# Antibody substitutions against a thioredoxin family protein

The target is a thioredoxin family protein from Ohtaekwangia sp.: MESLKHVTGIHPGISLQGFSLIYLYTDWCIPCAMMAPVLDNFSKSTNTTVIPVNIEKRPAEASIFEVYDIPTFILFKDAEVVWQHSGIISETTLREIVQSIQKTQ

The starting antibody Fv, numbered sequentially along each chain: VH: QVQLQETGGGLVQPGGSMKISCVTSGFTSRYYRISWVRQSPGKGLEWVAEIPSKSSGGTTYYAPSVKGRFTVSRDDSQNMVYLQMNNLRAEDTGIYYCAQLDTRSYALNYWGQGTTVTVSS VL: DIVLTQTPLTLPVSPGQRATISCRASQSLDVDGFALMNWYQQKPGQPPKLLVHAVDILASGVPARFSGSGSGTDFTLTIHPVEPEDFATYYCQQANYGTSTFGGGTKLEIK

The predicted pose of the binder on its target:
């Protein structure tokens, strides 16, 4: 668990158990707007907490993740990063990632 | 000022392999997203492959026409993006561009000048 | 795969006139009222240059005589009035869901 030893100030919304998704975006971002309904459906169907971080309004939070592409998704399981992706992603793919990680306990 | 420059093109026989490069400079961070786009006589522009920044989890994307034959990779310490092309065919002949994908617009904003790959016996 | 069909293949116009270039997608590009349809200009011996993104948003430095429009499967690039420097080949591009395709191109020629 090297990431936990080096992460001071893990985002307070990340669950210590279960899935959390950090979603990094800006207000003027067409792909980010397209992702809104995808993330709503994903959150409900997988019981995953989605934590949006506006990288322009909260640059200190964004710098912790070293984010330079938007949108960016960082998936946590039990407060450990298990997957990360930048760019558009389908709801189906996002669900498959969660399902795959659940099966490899 | 952002600049992209492709190198490594040339003549190759069908079934052969070639690696072409994209030298990048002027980005304000080392985390940028690159697409390869080729242009063949008579077919126009064709998107080929895409590589995100390393911070993005590293998933690469390929057009169906090249999937399984082409591999995109990057070396950020040298400001290089590579396209490894295997089992080349005549229809792979063209000018190969690297271009920066702006994820806010999902458009190719900065382009290199291109390098020519010719697949001919 | 989404196929983009551009019409016409060649478009002869005189400077000062209006040019209209069509791009038709094999399936709708609409996602909740948005589409990622881009347009590029290419002159001989040069790489493509971005003109329009997200259907109708002009890239920085692109003159107002260029405009994009459309939705669903039907998209249009309009140049009005056509200037001598506008004679070039134009490509549409869709970029939904991490992959993209280009149209076949439209060559704008002096009449």
């Amino acid at each position: 668990m090297e990431s936990l030893k080096h992460v001071t100030g893990i985002h307070p919304g990340i669950s210590l158990q279960g899935f959390s998704l950090i979603y990094l975006y800006t207000d003027w971002c067409i792909p980010c707007a397209m992702m809104a309904p995808v993330l709503d459906n994903f959150s409900k169907s997988t019981n995953t907490t989605v934590i949006p971080v506006n990288i322009e309004k909260r640059p200190a939070e964004a710098s912790i993740f070293e984010v330079y592409d938007i949108p960016t998704f960082i998936l946590f399981k039990d407060a450990e990063v298990v997957w990360q992706h930048s760019g558009i992603i389908s709801e189906t793919t996002l669900r498959e990632i969660v399902q795959s990680i659940q099966k490899t306990q | 000022q952002v600049q992209l420059q492709e190198t490594g093109g040339g003549l190759v026989q069908p079934g052969g392999s070639m690696k072409i490069s994209c030298v990048t400079s002027g980005f304000t961070s080392r985390y940028y997203r690159i697409s390869w786009v080729r242009q063949s006589p008579g077919k126009g522009l064709e998107w080929v492959a895409e590589i995100p920044s390393k911070s993005s989890g590293g998933t690469t994307y390929y057009a169906p026409s090249v999937k399984g034959r082409f591999t995109v990779s990057r070396d950020d310490s040298q400001n290089m993006v590579y396209l490894q092309m295997n089992n080349l065919r005549a229809e792979d002949t063209g000018i190969y561009y690297c271009a920066q994908l702006d994820t806010r617009s999902y458009a190719l904003n900065y382009w290199g000048q291109g390098t020519t790959v010719t697949v001919s016996s | 795969d989404i196929v983009l069909t551009q019409t016409p293949l060649t478009l002869p116009v005189s400077p000062g006139q209006r040019a209209t270039i069509s791009c038709r997608a094999s399936q709708s590009l609409d996602v909740d009222g948005f589409a990622l349809m881009n347009w590029y200009q290419q002159k001989p011996g040069q790489p493509p240059k971005l003109l329009v993104h997200a259907v109708d948003i002009l890239a920085s430095g692109v003159p107002a005589r260029f405009s994009g429009s459309g939705s669903g499967t039907d998209f249009t690039l309009t140049i009005h009035p056509v200037e001598p420097e506008d004679f070039a080949t134009y490509y549409c591009q869709q970029a939904n869901y991490g992959t993209s395709t280009f149209g076949g191109g439209t060559k704008l020629e002096i009449k």

All structures and outcomes here are computed predictions, plausible but untested by experiment.

## Heavy-chain p.Arg33Gln / light-chain p.Tyr97Ala

What follows from removing a CDR-H1 charge and a CDR-L3 ring?

Result: The variant is predicted to bind worse. Neither it nor the starting design docks reliably, so contacts cannot explain why. The start remains the current lead.

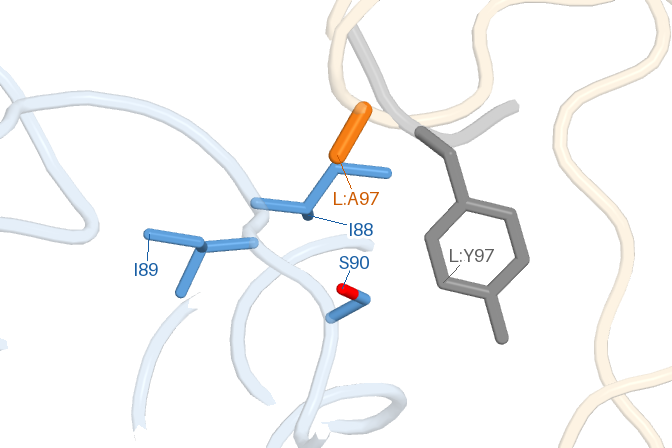
Light-chain p.Tyr97Ala with target Ile88, Ile89 and Ser90; close-ups show the old side chain gray, the new one orange and target residues blue. Here and below, any dashes link polar atoms that lie close in one sampled model; a bond that most other predictions lack is treated as absent in the text.

## Heavy-chain p.Tyr106Asp

How does an acid compare with a ring in CDR-H3?

Result: Predicted affinity falls. The pose is still uncertain, leaving the cause open, and Tyr106 stays.

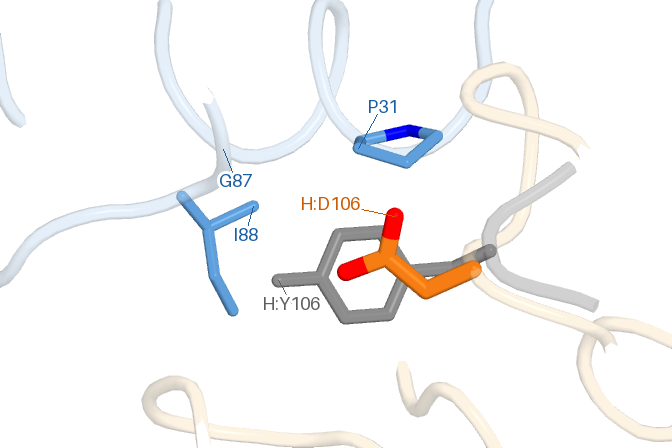
Heavy-chain p.Tyr106Asp with target Pro31, Gly87 and Ile88.

## Light-chain p.Leu36Arg/p.Tyr97Trp

What do a positive charge in CDR-L1 and a larger CDR-L3 ring do?

Result: The pair is expected to hurt and is dropped. No dependable pose shows which substitution matters.

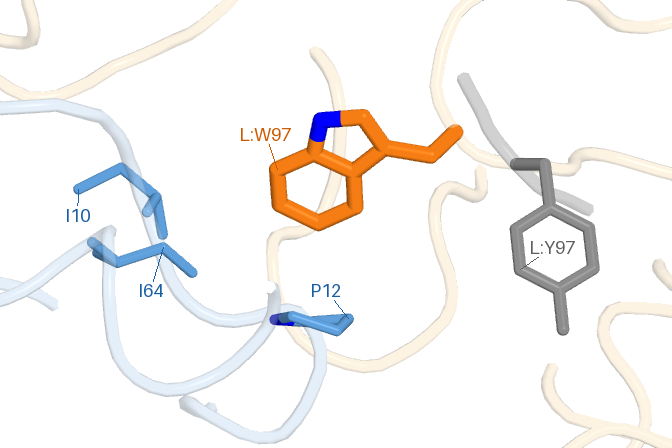
Light-chain p.Tyr97Trp with target Ile10, Pro12 and Ile64, the old binder overlaid on the new pose.

## Heavy-chain p.Ser55Asp/p.Ser105Asn

What if serines in CDR-H2 and CDR-H3 become larger polar residues?

Result: Predicted binding is reduced, again without a trustworthy interface to interpret. Both serines stay.

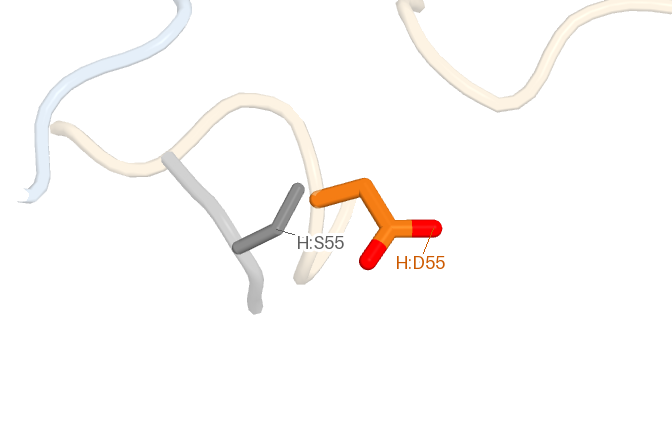
Heavy-chain p.Ser55Asp, the old binder overlaid on the new pose, with no target residue close enough to draw.

## Heavy-chain p.Arg104Ala

What happens when this long, basic CDR-H3 side chain shrinks to a methyl group?

Result: The variant is predicted to bind worse. Its placement remains unresolved, and the current lead keeps arginine.

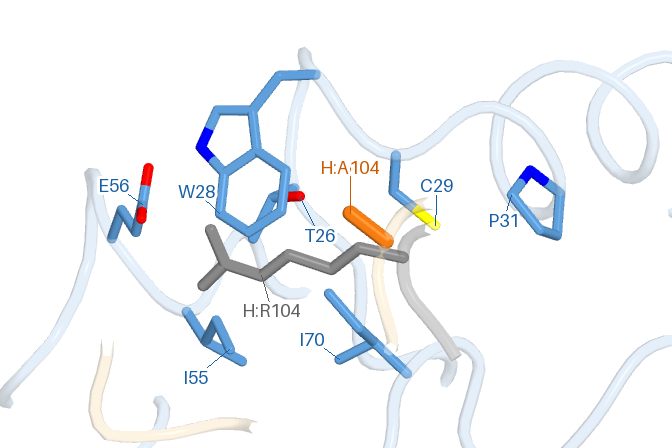
Heavy-chain p.Arg104Ala with target residues including Trp28, Pro31 and Ile70.

## Light-chain p.Asp32Ser

How does a small, neutral residue compare with an acid in CDR-L1?

Result: Predicted affinity rises, and this variant becomes the current lead. A confident pose emerges, with Ser32 hydrogen-bonding to the backbone of target Met34 and resting against Met34 and Pro37. Serine probably suits this nonpolar helical patch because it can bond without burying a charge.

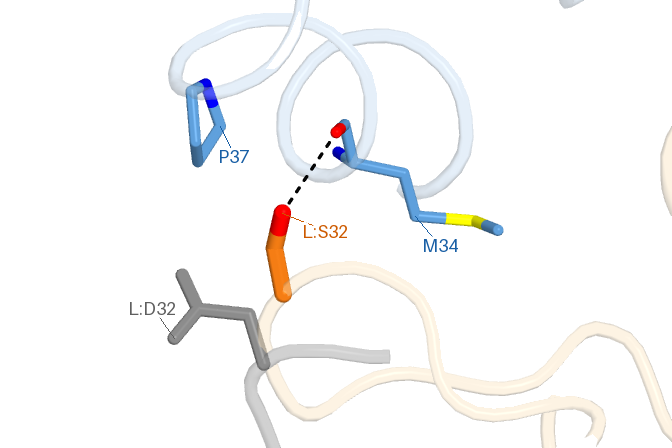
Light-chain p.Asp32Ser with target Met34 and Pro37.

## Light-chain p.Ile57Phe

What does an aromatic ring do at this CDR-L2 position?

Result: Predicted binding is essentially unchanged. Phenylalanine packs against target Ile30, which isoleucine only grazes, but the extra contact apparently adds little. Ile57 stays.

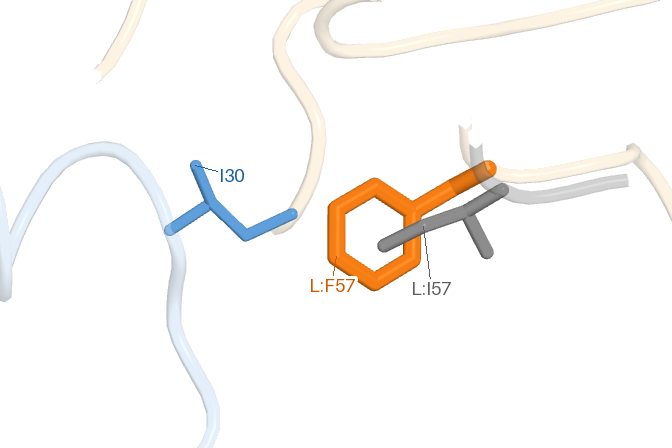
Light-chain p.Ile57Phe with target Ile30.

## Light-chain p.Phe34Tyr/p.Gly98Asn

What comes of adding a hydroxyl in CDR-L1 and an amide in CDR-L3?

Result: The variant is predicted to bind better and becomes the current lead. Tyr34 lies against target Ala33 and Met34, as phenylalanine does. Asn98 hydrogen-bonds to the backbone of target Ser86, in a strand, where glycine makes no lasting contact. That bond could contribute, but neither substitution is tested alone.

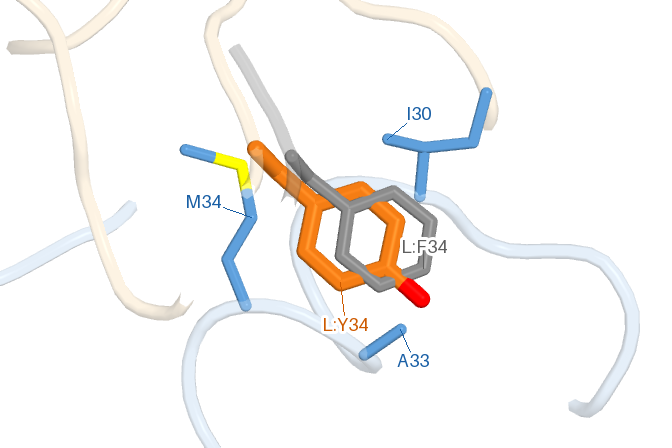
Light-chain p.Phe34Tyr with target Ile30, Ala33 and Met34.

## Heavy-chain p.Ser53Gly / light-chain p.Ala54Glu

What if CDR-H2 loses a hydroxyl while CDR-L2 gains an acid?

Result: Predicted affinity falls sharply, and both are discarded. Gly53 loses serine's hydrogen bonds to target Asp69. Glu54 touches target Ile30, as alanine does, but brings charge to a hydrophobic residue. Heavy-chain Arg104 loses its backbone bond to that isoleucine, while heavy-chain Arg33 gains a bond to the backbone of target Ser86. Either substitution could be responsible.

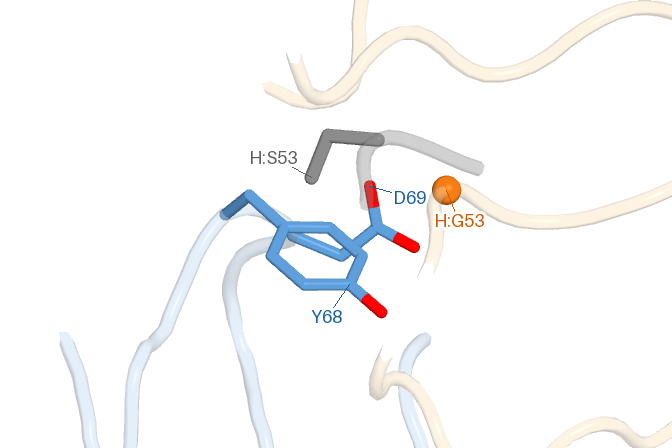
Heavy-chain p.Ser53Gly with target Tyr68 and Asp69.

## Heavy-chain p.Thr103Leu

How does a larger, nonpolar side chain fare here in CDR-H3?

Result: Predicted binding is improved, making this the current lead. Threonine contacts target Ile70; leucine reaches both Ile70 and Asp69, probably covering this loop more fully. Heavy-chain Arg30 also settles against target Tyr68. Heavy-chain Ser53 loses hydrogen bonding to target Asp69, suggesting that interaction is dispensable.

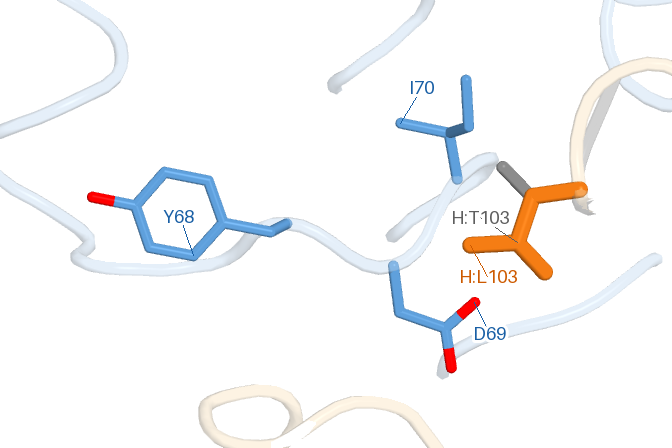
Heavy-chain p.Thr103Leu with target Tyr68, Asp69 and Ile70.

## Heavy-chain p.Ser53Asp / light-chain p.Tyr34Glu

What is the effect of placing acids in CDR-H2 and CDR-L1?

Result: The pair is expected to help, and the variant becomes the current lead. The substituted residues' contacts do not explain this. Ser53 brushes target Tyr68 and Asp69, and Asp53 only Tyr68. Glu34 keeps tyrosine's contact with target Met34 but loses Ile30 and Ala33, while light-chain Ser32 stops packing against that methionine.

The benefit may be indirect: heavy-chain Tyr31 gains packing against target Trp28 and Ile70, and heavy-chain Pro52 against target Asp69. Neither substitution can be credited alone.

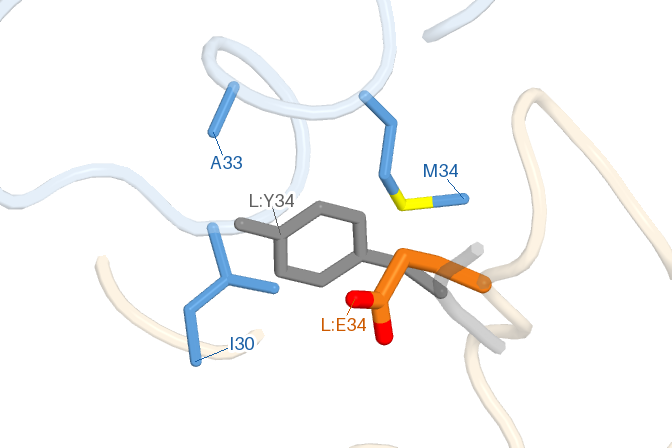
Light-chain p.Tyr34Glu with target Ile30, Ala33 and Met34.

## Heavy-chain p.Tyr32Asn

What happens when this CDR-H1 ring becomes a small amide?

Result: The variant is predicted to bind much worse, so Tyr32 stays. Neither residue contacts the target steadily, yet heavy-chain Pro52 leaves target Asp69, and heavy-chain Ser56 loses its hydrogen bonds to the backbone of target Tyr68 and Asp69. The ring may support the neighbouring binding loops.

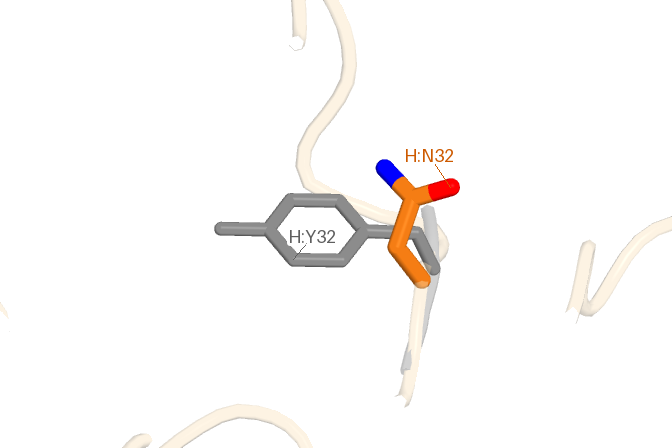
Heavy-chain p.Tyr32Asn, with no target residue close enough to draw.

## Light-chain p.Ala54Arg

How does a long, positive side chain fare at this CDR-L2 site?

Result: Predicted affinity drops steeply, and alanine is retained. Ala54 just touches target Ile30; with arginine, no reliable pose remains. Together with the earlier glutamate variant, this suggests the site tolerates bulky, charged residues poorly.

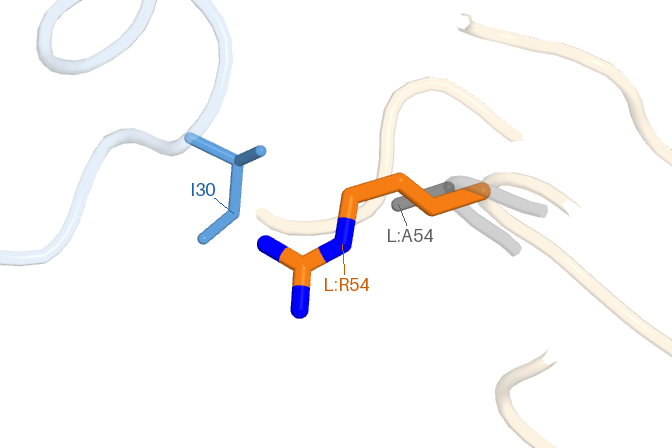
Light-chain p.Ala54Arg with target Ile30.

## Heavy-chain p.Arg104Lys

What follows from exchanging one basic residue for another in CDR-H3?

Result: Predicted binding is about the same, and Arg104 stays. Both residues lie against target Trp28 and form a backbone-to-backbone hydrogen bond with target Ile30, though the variant loses the contact between heavy-chain Ser55 and target Tyr68. Given the earlier alanine result, length or positive charge seems to matter more than arginine's particular tip.

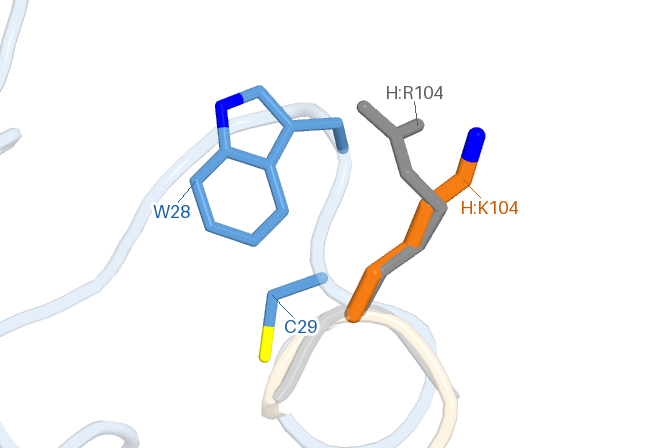
Heavy-chain p.Arg104Lys with target Trp28 and Cys29.

## Heavy-chain p.Tyr106Gln

How does a neutral amide compare with this CDR-H3 ring?

Result: The substitution is expected to hurt greatly and is dropped. Tyr106 packs against target Pro31, Ile70, Pro71 and Gly87 and hydrogen-bonds to the Ile70 backbone. With glutamine, the pose becomes uncertain. Like aspartate, it probably cannot replace a broad ring on this nonpolar surface.

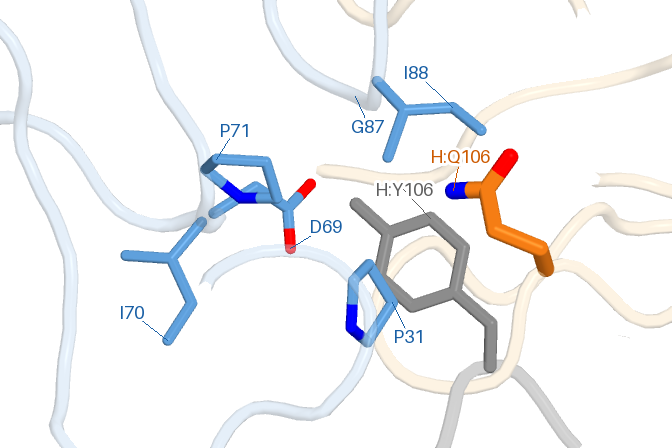
Heavy-chain p.Tyr106Gln with target residues including Pro31, Ile70, Pro71 and Gly87.

## Heavy-chain p.Tyr31Ser / light-chain p.Ser32Lys

What if a CDR-H1 ring becomes serine while a CDR-L1 serine becomes lysine?

Result: Predicted binding is greatly reduced, and the current lead stands. Tyr31 covers target Thr26, Trp28, Ile55, Glu56, Tyr68 and Ile70, while Ser32 bonds to the target's Met34 backbone and touches Pro37. The variant has no dependable pose. Lost aromatic packing, a bulky charge beside the helix, or both could explain it.

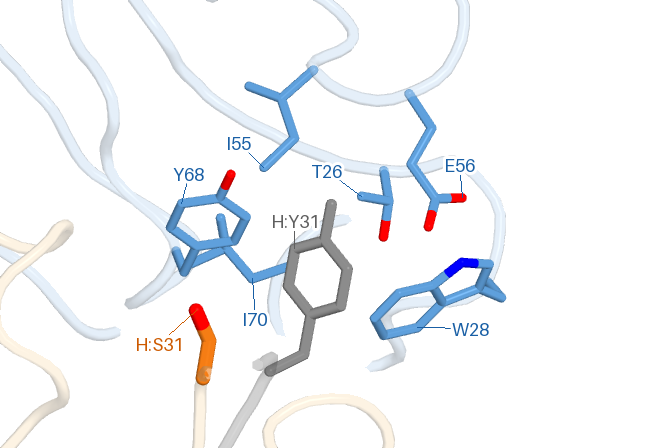
Heavy-chain p.Tyr31Ser with target residues including Trp28, Tyr68 and Ile70, the variant overlaid on the earlier design's pose.

## The final design

The best design carries heavy-chain p.Ser53Asp/p.Thr103Leu and light-chain p.Asp32Ser/p.Phe34Glu/p.Gly98Asn. It has a confidently modelled interface and is predicted to bind far better than the start.

Its sequence: VH: QVQLQETGGGLVQPGGSMKISCVTSGFTSRYYRISWVRQSPGKGLEWVAEIPDKSSGGTTYYAPSVKGRFTVSRDDSQNMVYLQMNNLRAEDTGIYYCAQLDLRSYALNYWGQGTTVTVSS VL: DIVLTQTPLTLPVSPGQRATISCRASQSLDVSGEALMNWYQQKPGQPPKLLVHAVDILASGVPARFSGSGSGTDFTLTIHPVEPEDFATYYCQQANYNTSTFGGGTKLEIK

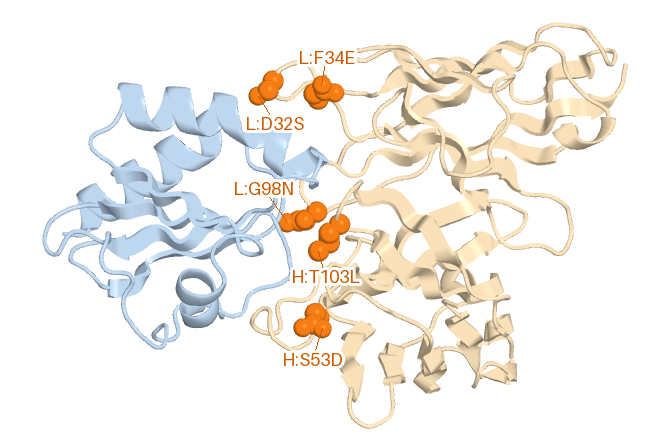
The final complex, with the target pale blue, the binder pale orange and side chains that differ from the start as orange spheres.

## What this target wants from a binder

The predictions favor hydrophobic packing supported by hydrogen bonds to the target's backbone. In the heavy chain, that means tyrosine at 106 against target Pro31, Ile70 and Pro71, leucine at 103 against target Ile70, and a long, basic residue at 104 beside target Trp28. Heavy-chain Tyr31 provides broad packing, apparently with indirect support from Tyr32 at the interface. Heavy-chain Arg33 forms a salt bridge with target Asp69, and heavy-chain Ser56 bonds to that loop's backbone.

In the light chain, the predictions favor small, neutral serine at 32 beside target Met34 and alanine at 54 beside target Ile30. Light-chain Leu36 and Tyr97 cover target Ile88, and light-chain Asn98 bonds to the target's Ser86 backbone. These residues, like the acids at heavy-chain 53 and light-chain 34, are changed only in pairs, so their individual value is less certain.

The predictions argue against replacing heavy-chain Tyr32 or Tyr106 with smaller polar residues, shortening heavy-chain Arg104 to alanine, or placing charge at light-chain 32 or 54.